# Interface variants of a minibinder against a bacterial YdcH family protein

The target was a bacterial YdcH family protein: MDMSAADPVRDELLKNNQEFRELVHQHEEHEKRLSELQHLSFPSDEEQLEETALKRQKLAIKDEIYAMMHHAQAGH

The starting minibinder, and first baseline, was: SVVIEVRGLSEADAEIVVEVVIRVQVGPEARSRVSTRIEPSPDGNPNDWRVTINLDPADFGGMTREEIRELLQGAATLYVEIRARMYRRRRARQ

Structure prediction before any mutation:
Amino acid sequence: MDMSAADPVRDELLKNNQEFRELVHQHEEHEKRLSELQHLSFPSDEEQLEETALKRQKLAIKDEIYAMMHHAQAGH
Amino acid sequence: SVVIEVRGLSEADAEIVVEVVIRVQVGPEARSRVSTRIEPSPDGNPNDWRVTINLDPADFGGMTREEIRELLQGAATLYVEIRARMYRRRRARQ
């Protein structure tokens, strides 16, 4: 499954599905925060836990995005 | 508010886990509306903590308070395991 901006299934879900838009927004926010944390030279214990937690949450959100796209492709 | 349990940690580590749960699960726009209180668990174990999280369910879409509790409890349980793994990885790199 391809998350590229040129995917017509993704475009349709962005237009018509608020839950999908929220998932994409959350994914983008997690990417932004993760980038900030990955640039730290000496992250605190809290920042290290947050970085690992965000990596896992980002994967979970991506899996949900793909599941919704696959469901939409199956004609549902 | 919702109440979750954080088990098997010092108070300092429980505070770290709870802060990360809020930061990751709530997001930055709603975070200022969330507060937490960590207190010893009534189960008598000094490493077990009861965490009261004051929040507005409107910040969680159509979720009920129990659904929100389950979400935050699941995140806390996972983040305790992640923290333990972090320590193992640091020792392996030495």

All structures and binding outcomes described here were computed predictions rather than measurements.

## Helices 1 and 3 along the target's helical face

The first variant combined I16V, where binder helix 1 rested on target Glu46, with I82P, where helix 3 lay against target Leu49, Thr52 and Arg56. Carrying both, the binder was predicted to bind far more weakly than the baseline. It could not be placed reliably on the target. Proline probably disturbed helix 3, although neither change was tested alone.

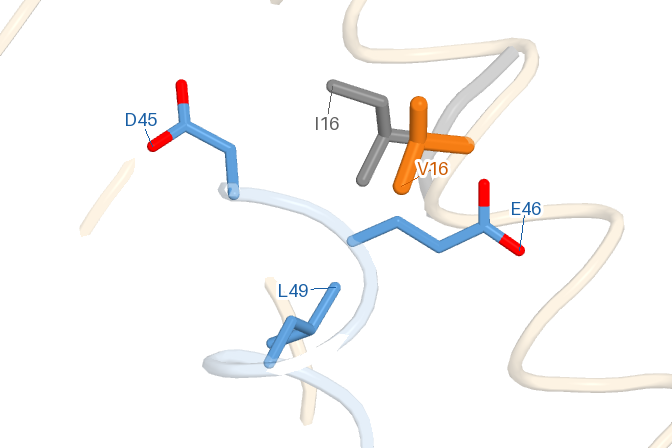
I16V overlaid on the earlier pose, with the old side chain gray, the new one orange, and target Asp45, Glu46 and Leu49 blue. Throughout, dashed lines are the polar contacts of just the one model drawn; the description keeps to bonds found in a majority of the models.

R83N replaced a helix 3 arginine that leaned on target Asp45 and formed a salt bridge with it. The change was expected to strongly disfavor complex formation. No dependable pose emerged, perhaps because asparagine was too short to cover this surface.

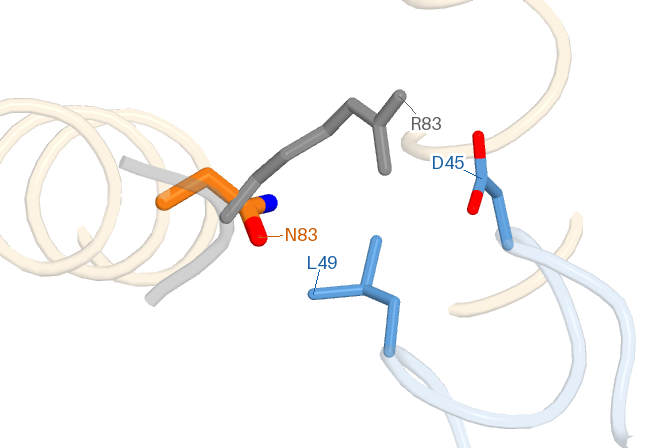
R83N overlaid on the earlier pose beside target Asp45 and Leu49.

I16F enlarged the binder residue lying against target Glu46. The model indicated a weaker interface. Phe16 reached target Leu49 as well as Glu46, but binder Val20 lost target Glu50, and binder Arg83 lost its salt bridge. The ring may have shifted how both helices sat.

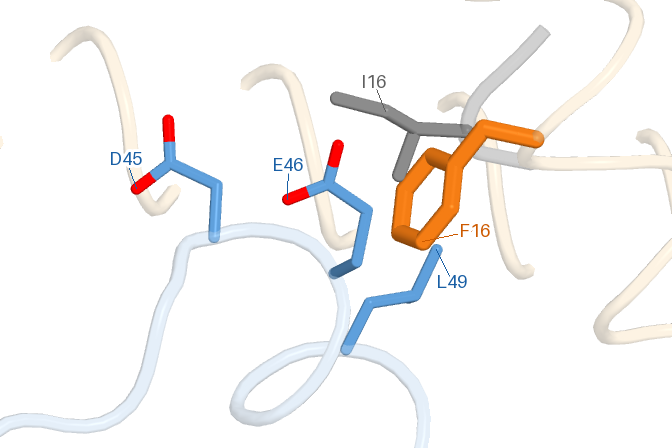
I16F with target Asp45, Glu46 and Leu49.

In helix 3, R85E reversed a positive charge near target Arg56, while M86V shortened a side chain touching target Gln48 and Leu49. Against the baseline, this variant ranked lower for predicted binding. Binder Glu85 formed a salt bridge with Arg56, but Val86 only grazed Gln48, so lost packing may have outweighed the new charge pair.

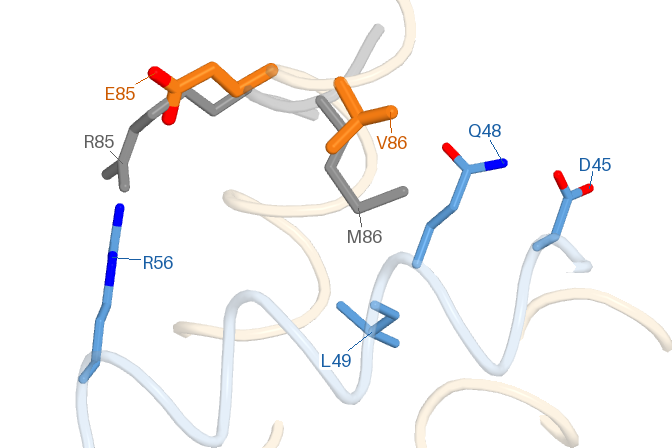
M86V and R85E with target Asp45, Gln48, Leu49 and Arg56.

R90H replaced another helix 3 arginine paired with target Asp45. Computed binding was about the same. Binder His90 made no lasting target contact, suggesting that this salt bridge was dispensable. The change was not kept.

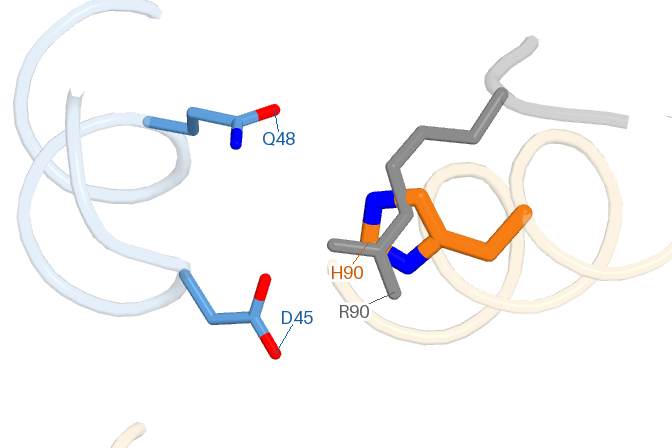
R90H near target Asp45 and Gln48, with the old binder overlaid on the new pose.

## Around target Leu49

V17F altered a helix 1 valine that only brushed target Leu49. In the prediction, it rendered the binder far less sticky toward the target. No reliable pose was found. So light a contact did not explain the loss, though the ring may have crowded the binder's own fold.

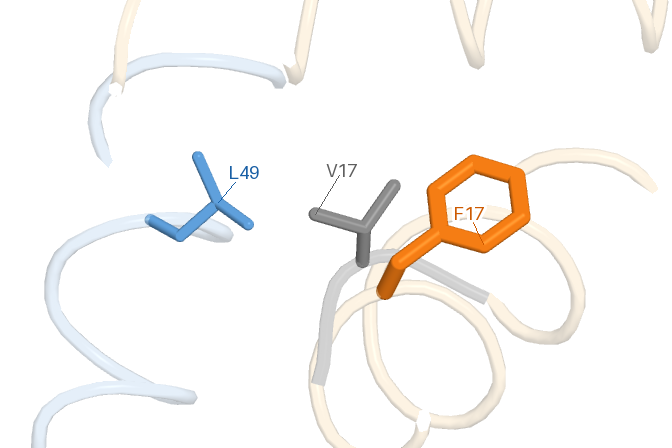
V17F overlaid on the earlier pose beside target Leu49.

I82K put a positive charge where binder Ile82 met target Leu49, Thr52 and Arg56. With this change, the design was modelled as a much weaker binder. Its placement was uncertain. Lysine, like proline, probably could not reproduce the packing of isoleucine, and it may also have repelled Arg56.

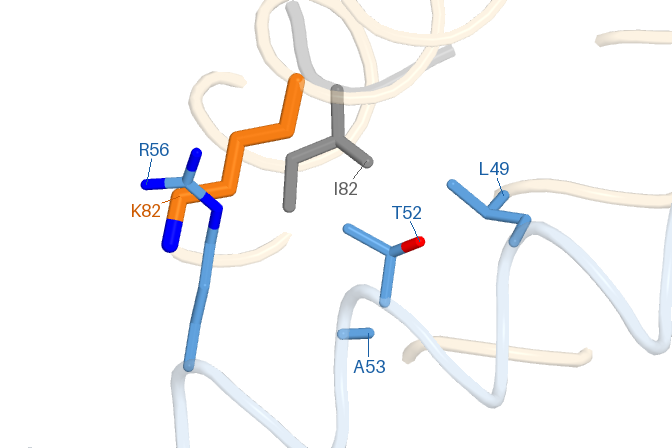
I82K overlaid on the earlier pose among target Leu49, Thr52, Ala53 and Arg56.

R83Y exchanged binder Arg83, with its salt bridge to target Asp45, for an aromatic residue. The change was predicted to favor complex formation, and it entered the baseline. Tyr83 gave up the salt bridge but lay against both Asp45 and Leu49 of the target. Together with the asparagine result, this suggested that covering the surface mattered more here than charge.

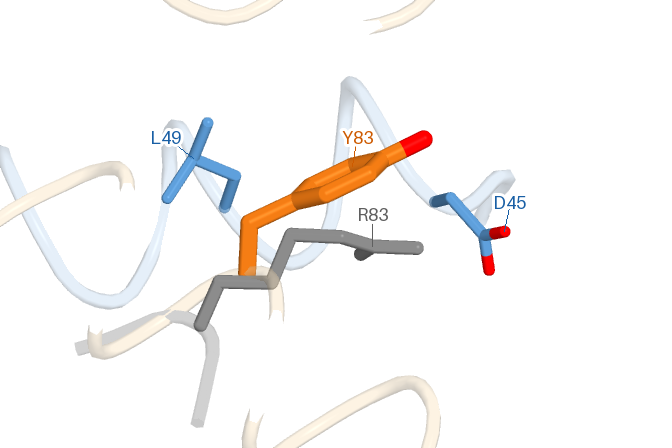
R83Y with target Asp45 and Leu49.

The next variant paired V26W, at a binder loop position without persistent target contact, with Y79L, at a helix 3 tyrosine touching target Leu49 and Ala53. According to the model, the interface weakened greatly. Neither new side chain could be located with confidence. Loss of the tyrosine ring was a plausible cause, but so was added bulk in the loop.

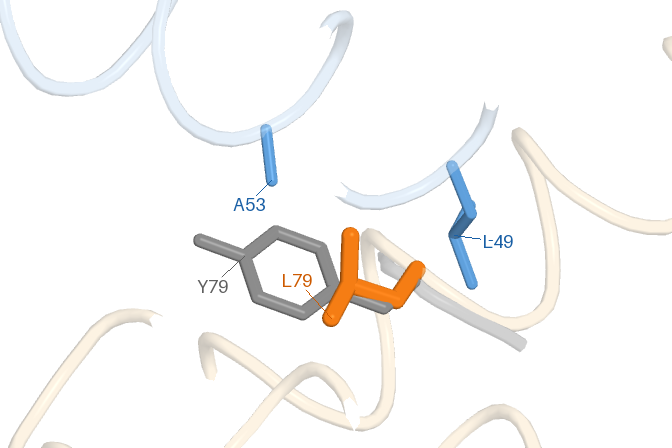
Y79L with target Leu49 and Ala53.

## Target Glu46 and Glu50

I16Y altered the binder's contact with target Glu46, and the accompanying E29N replaced a helix 2 glutamate that skimmed target His25. Compared with the baseline, the variant placed lower for predicted binding. Binder Tyr16 still met Glu46, Asn29 had no stable partner, and binder Tyr79 lost target Leu49. As with phenylalanine, a ring at position 16 may have displaced contacts elsewhere, though E29N could have contributed.

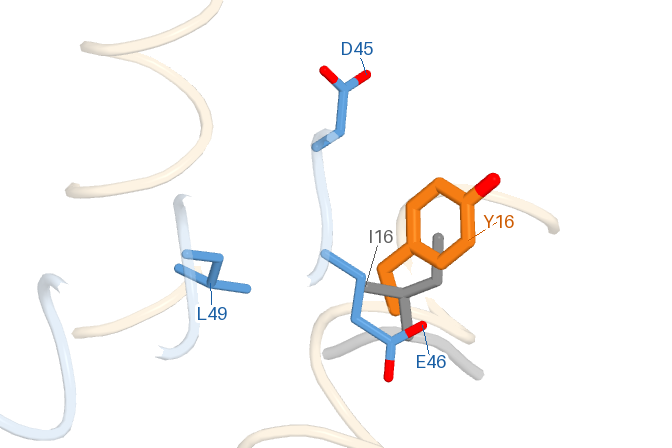
I16Y with target Asp45, Glu46 and Leu49.

R23H removed a helix 1 arginine that sat near target Arg33 and formed a salt bridge with target Glu50. It came with M86V, at a methionine now touching target Asp45, Gln48 and Leu49. The calculation gave far weaker binding and no trustworthy pose. Losing both a charge pair and broad packing could account for this, but their shares were not separable.

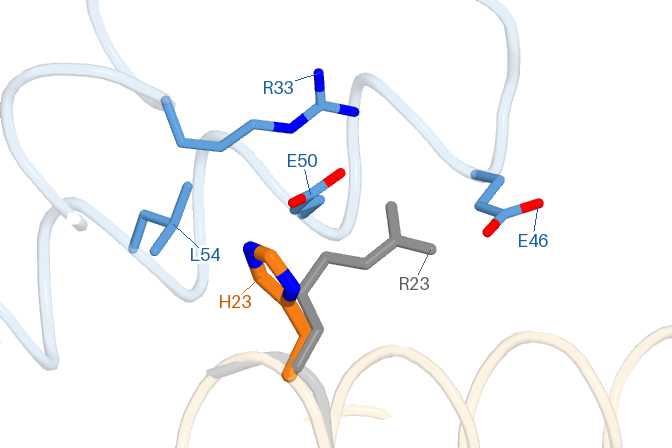
R23H overlaid on the earlier pose with target Arg33, Glu46, Glu50 and Leu54.

I16E and E19D changed two helix 1 residues, an isoleucine touching target Glu46 and a glutamate close to that same acid. Together they left the binder much less adherent in the model. No bound arrangement was well supported, possibly because two acidic side chains now faced Glu46.

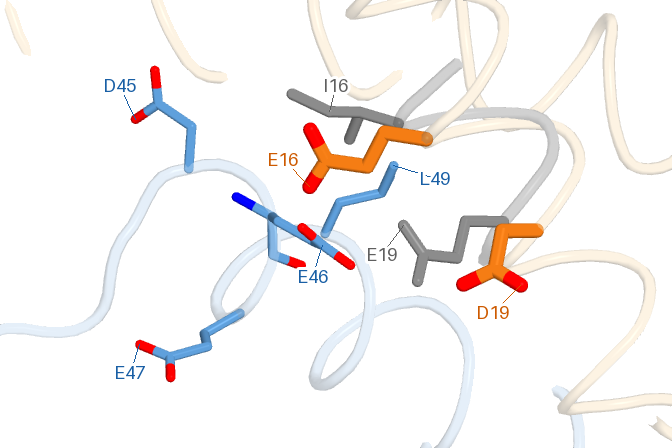
I16E and E19D overlaid on the earlier pose with target Asp45, Glu46, Glu47 and Leu49.

## Helix 3 from target Arg56 to Asp45

P28A replaced a helix 2 proline resting on target Glu29, and L78E replaced a helix 3 leucine resting on target Arg56. Carrying the pair, the design was predicted to be a stronger binder, and both changes joined R83Y in the baseline. Binder Ala28 scarcely reached target Glu29, whereas Glu78 stayed against Arg56 and added a salt bridge. That bridge was a plausible explanation, although no variant isolated it.

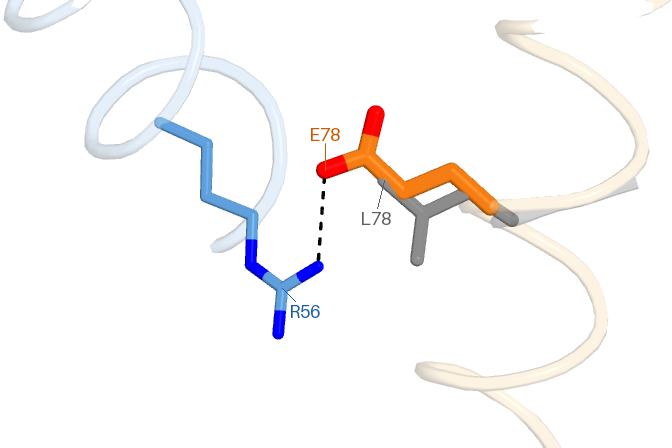
L78E with target Arg56.

Y79I and M86L put branched aliphatic residues in helix 3, where tyrosine had covered target Leu49 and Ala53, and methionine had covered target Asp45, Gln48 and Leu49. The pair was expected to disfavor complex formation severely. The binder's position was unresolved. Hydrophobicity alone apparently could not replace the shape and reach of one or both original residues.

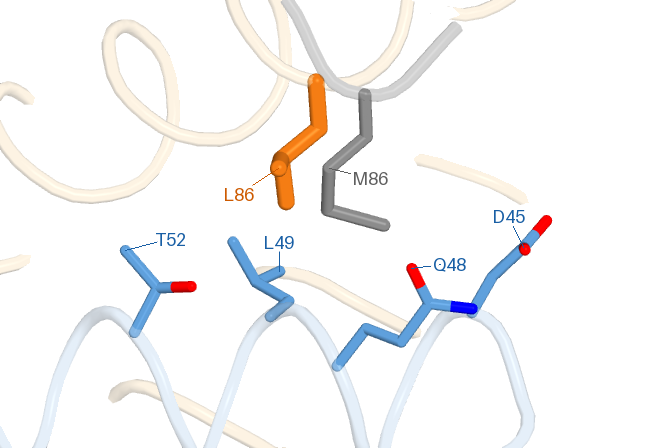
M86L with target Asp45, Gln48, Leu49 and Thr52.

## The middle of helix 1

V20Y enlarged a binder valine seated against target Leu49 and Glu50. The model reported a greatly weakened interface. It offered no convincing pose, probably because tyrosine could not fit where the helices approached closely.

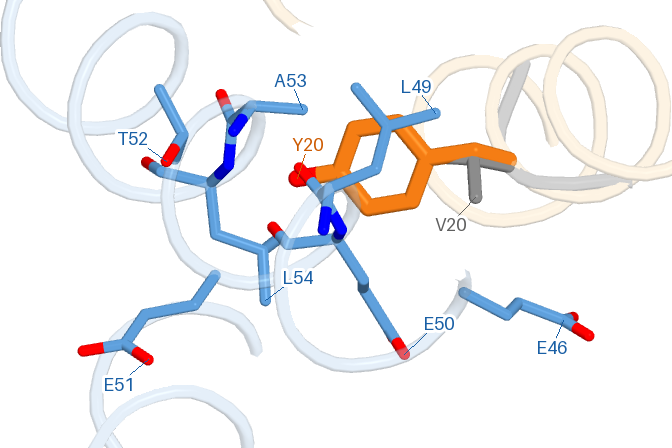
V20Y overlaid on the earlier pose among target residues including Leu49, Glu50 and Ala53.

E19R reversed the charge of the binder glutamate near target Glu46. Benchmarked against the baseline, the variant ranked higher for predicted binding and was kept. Binder Arg19 formed a salt bridge with Glu46, which likely turned a repulsion into an attraction.

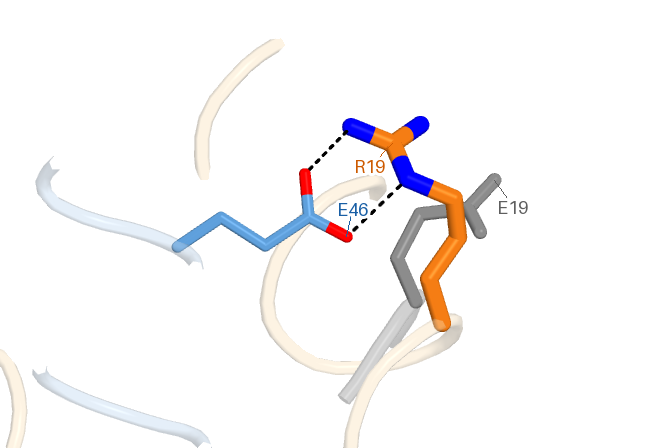
E19R with target Glu46.

## The interface as a whole

The best design carried E19R, P28A, L78E and R83Y. It ranked far above the start for predicted binding, and its interface was modelled with confidence.

Its sequence was: SVVIEVRGLSEADAEIVVRVVIRVQVGAEARSRVSTRIEPSPDGNPNDWRVTINLDPADFGGMTREEIRELLQGAATEYVEIYARMYRRRRARQ

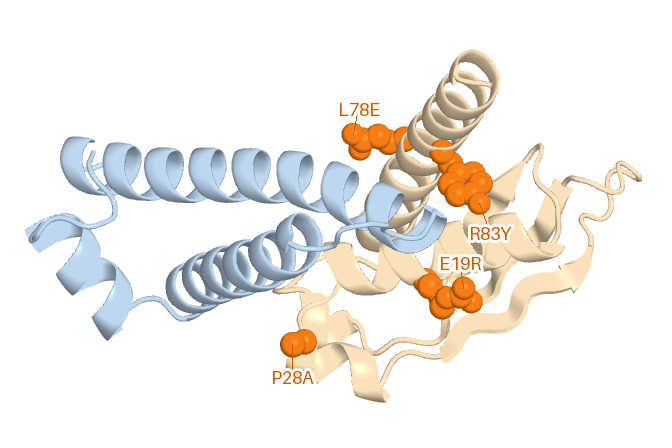
The final complex, with the target pale blue, the binder pale orange, and side chains that differ from the start as orange spheres.

The predictions favored a binder that surrounded target Leu49 with well-fitted nonpolar and aromatic side chains. Helix 1 supplied the compact Val20, while helix 3 supplied the branched Ile82, the long Met86 and the rings of Tyr79 and Tyr83. Nearby, binder Ile16 rested on target Glu46. Binder Val24 met target Ala53, Leu54 and Gln57 and made a backbone hydrogen bond to target His30, and binder Gln25 hydrogen-bonded to Gln57.

Around this core, the predictions favored complementary charges: arginines at binder positions 19 and 23 facing target Glu46 and Glu50, and glutamate at 78 facing target Arg56. Salt bridges were not equally valuable, since the one between binder Arg90 and target Asp45 appeared optional, and tyrosine outperformed arginine at 83.

The changes to avoid, by these predictions, were aromatic rings at binder positions 16, 17 and 20, lysine at 82 and a short polar residue at 83. Evidence from paired changes alone also argued against proline at 82, acids at both 16 and 19, and replacing Arg23, Tyr79 or Met86.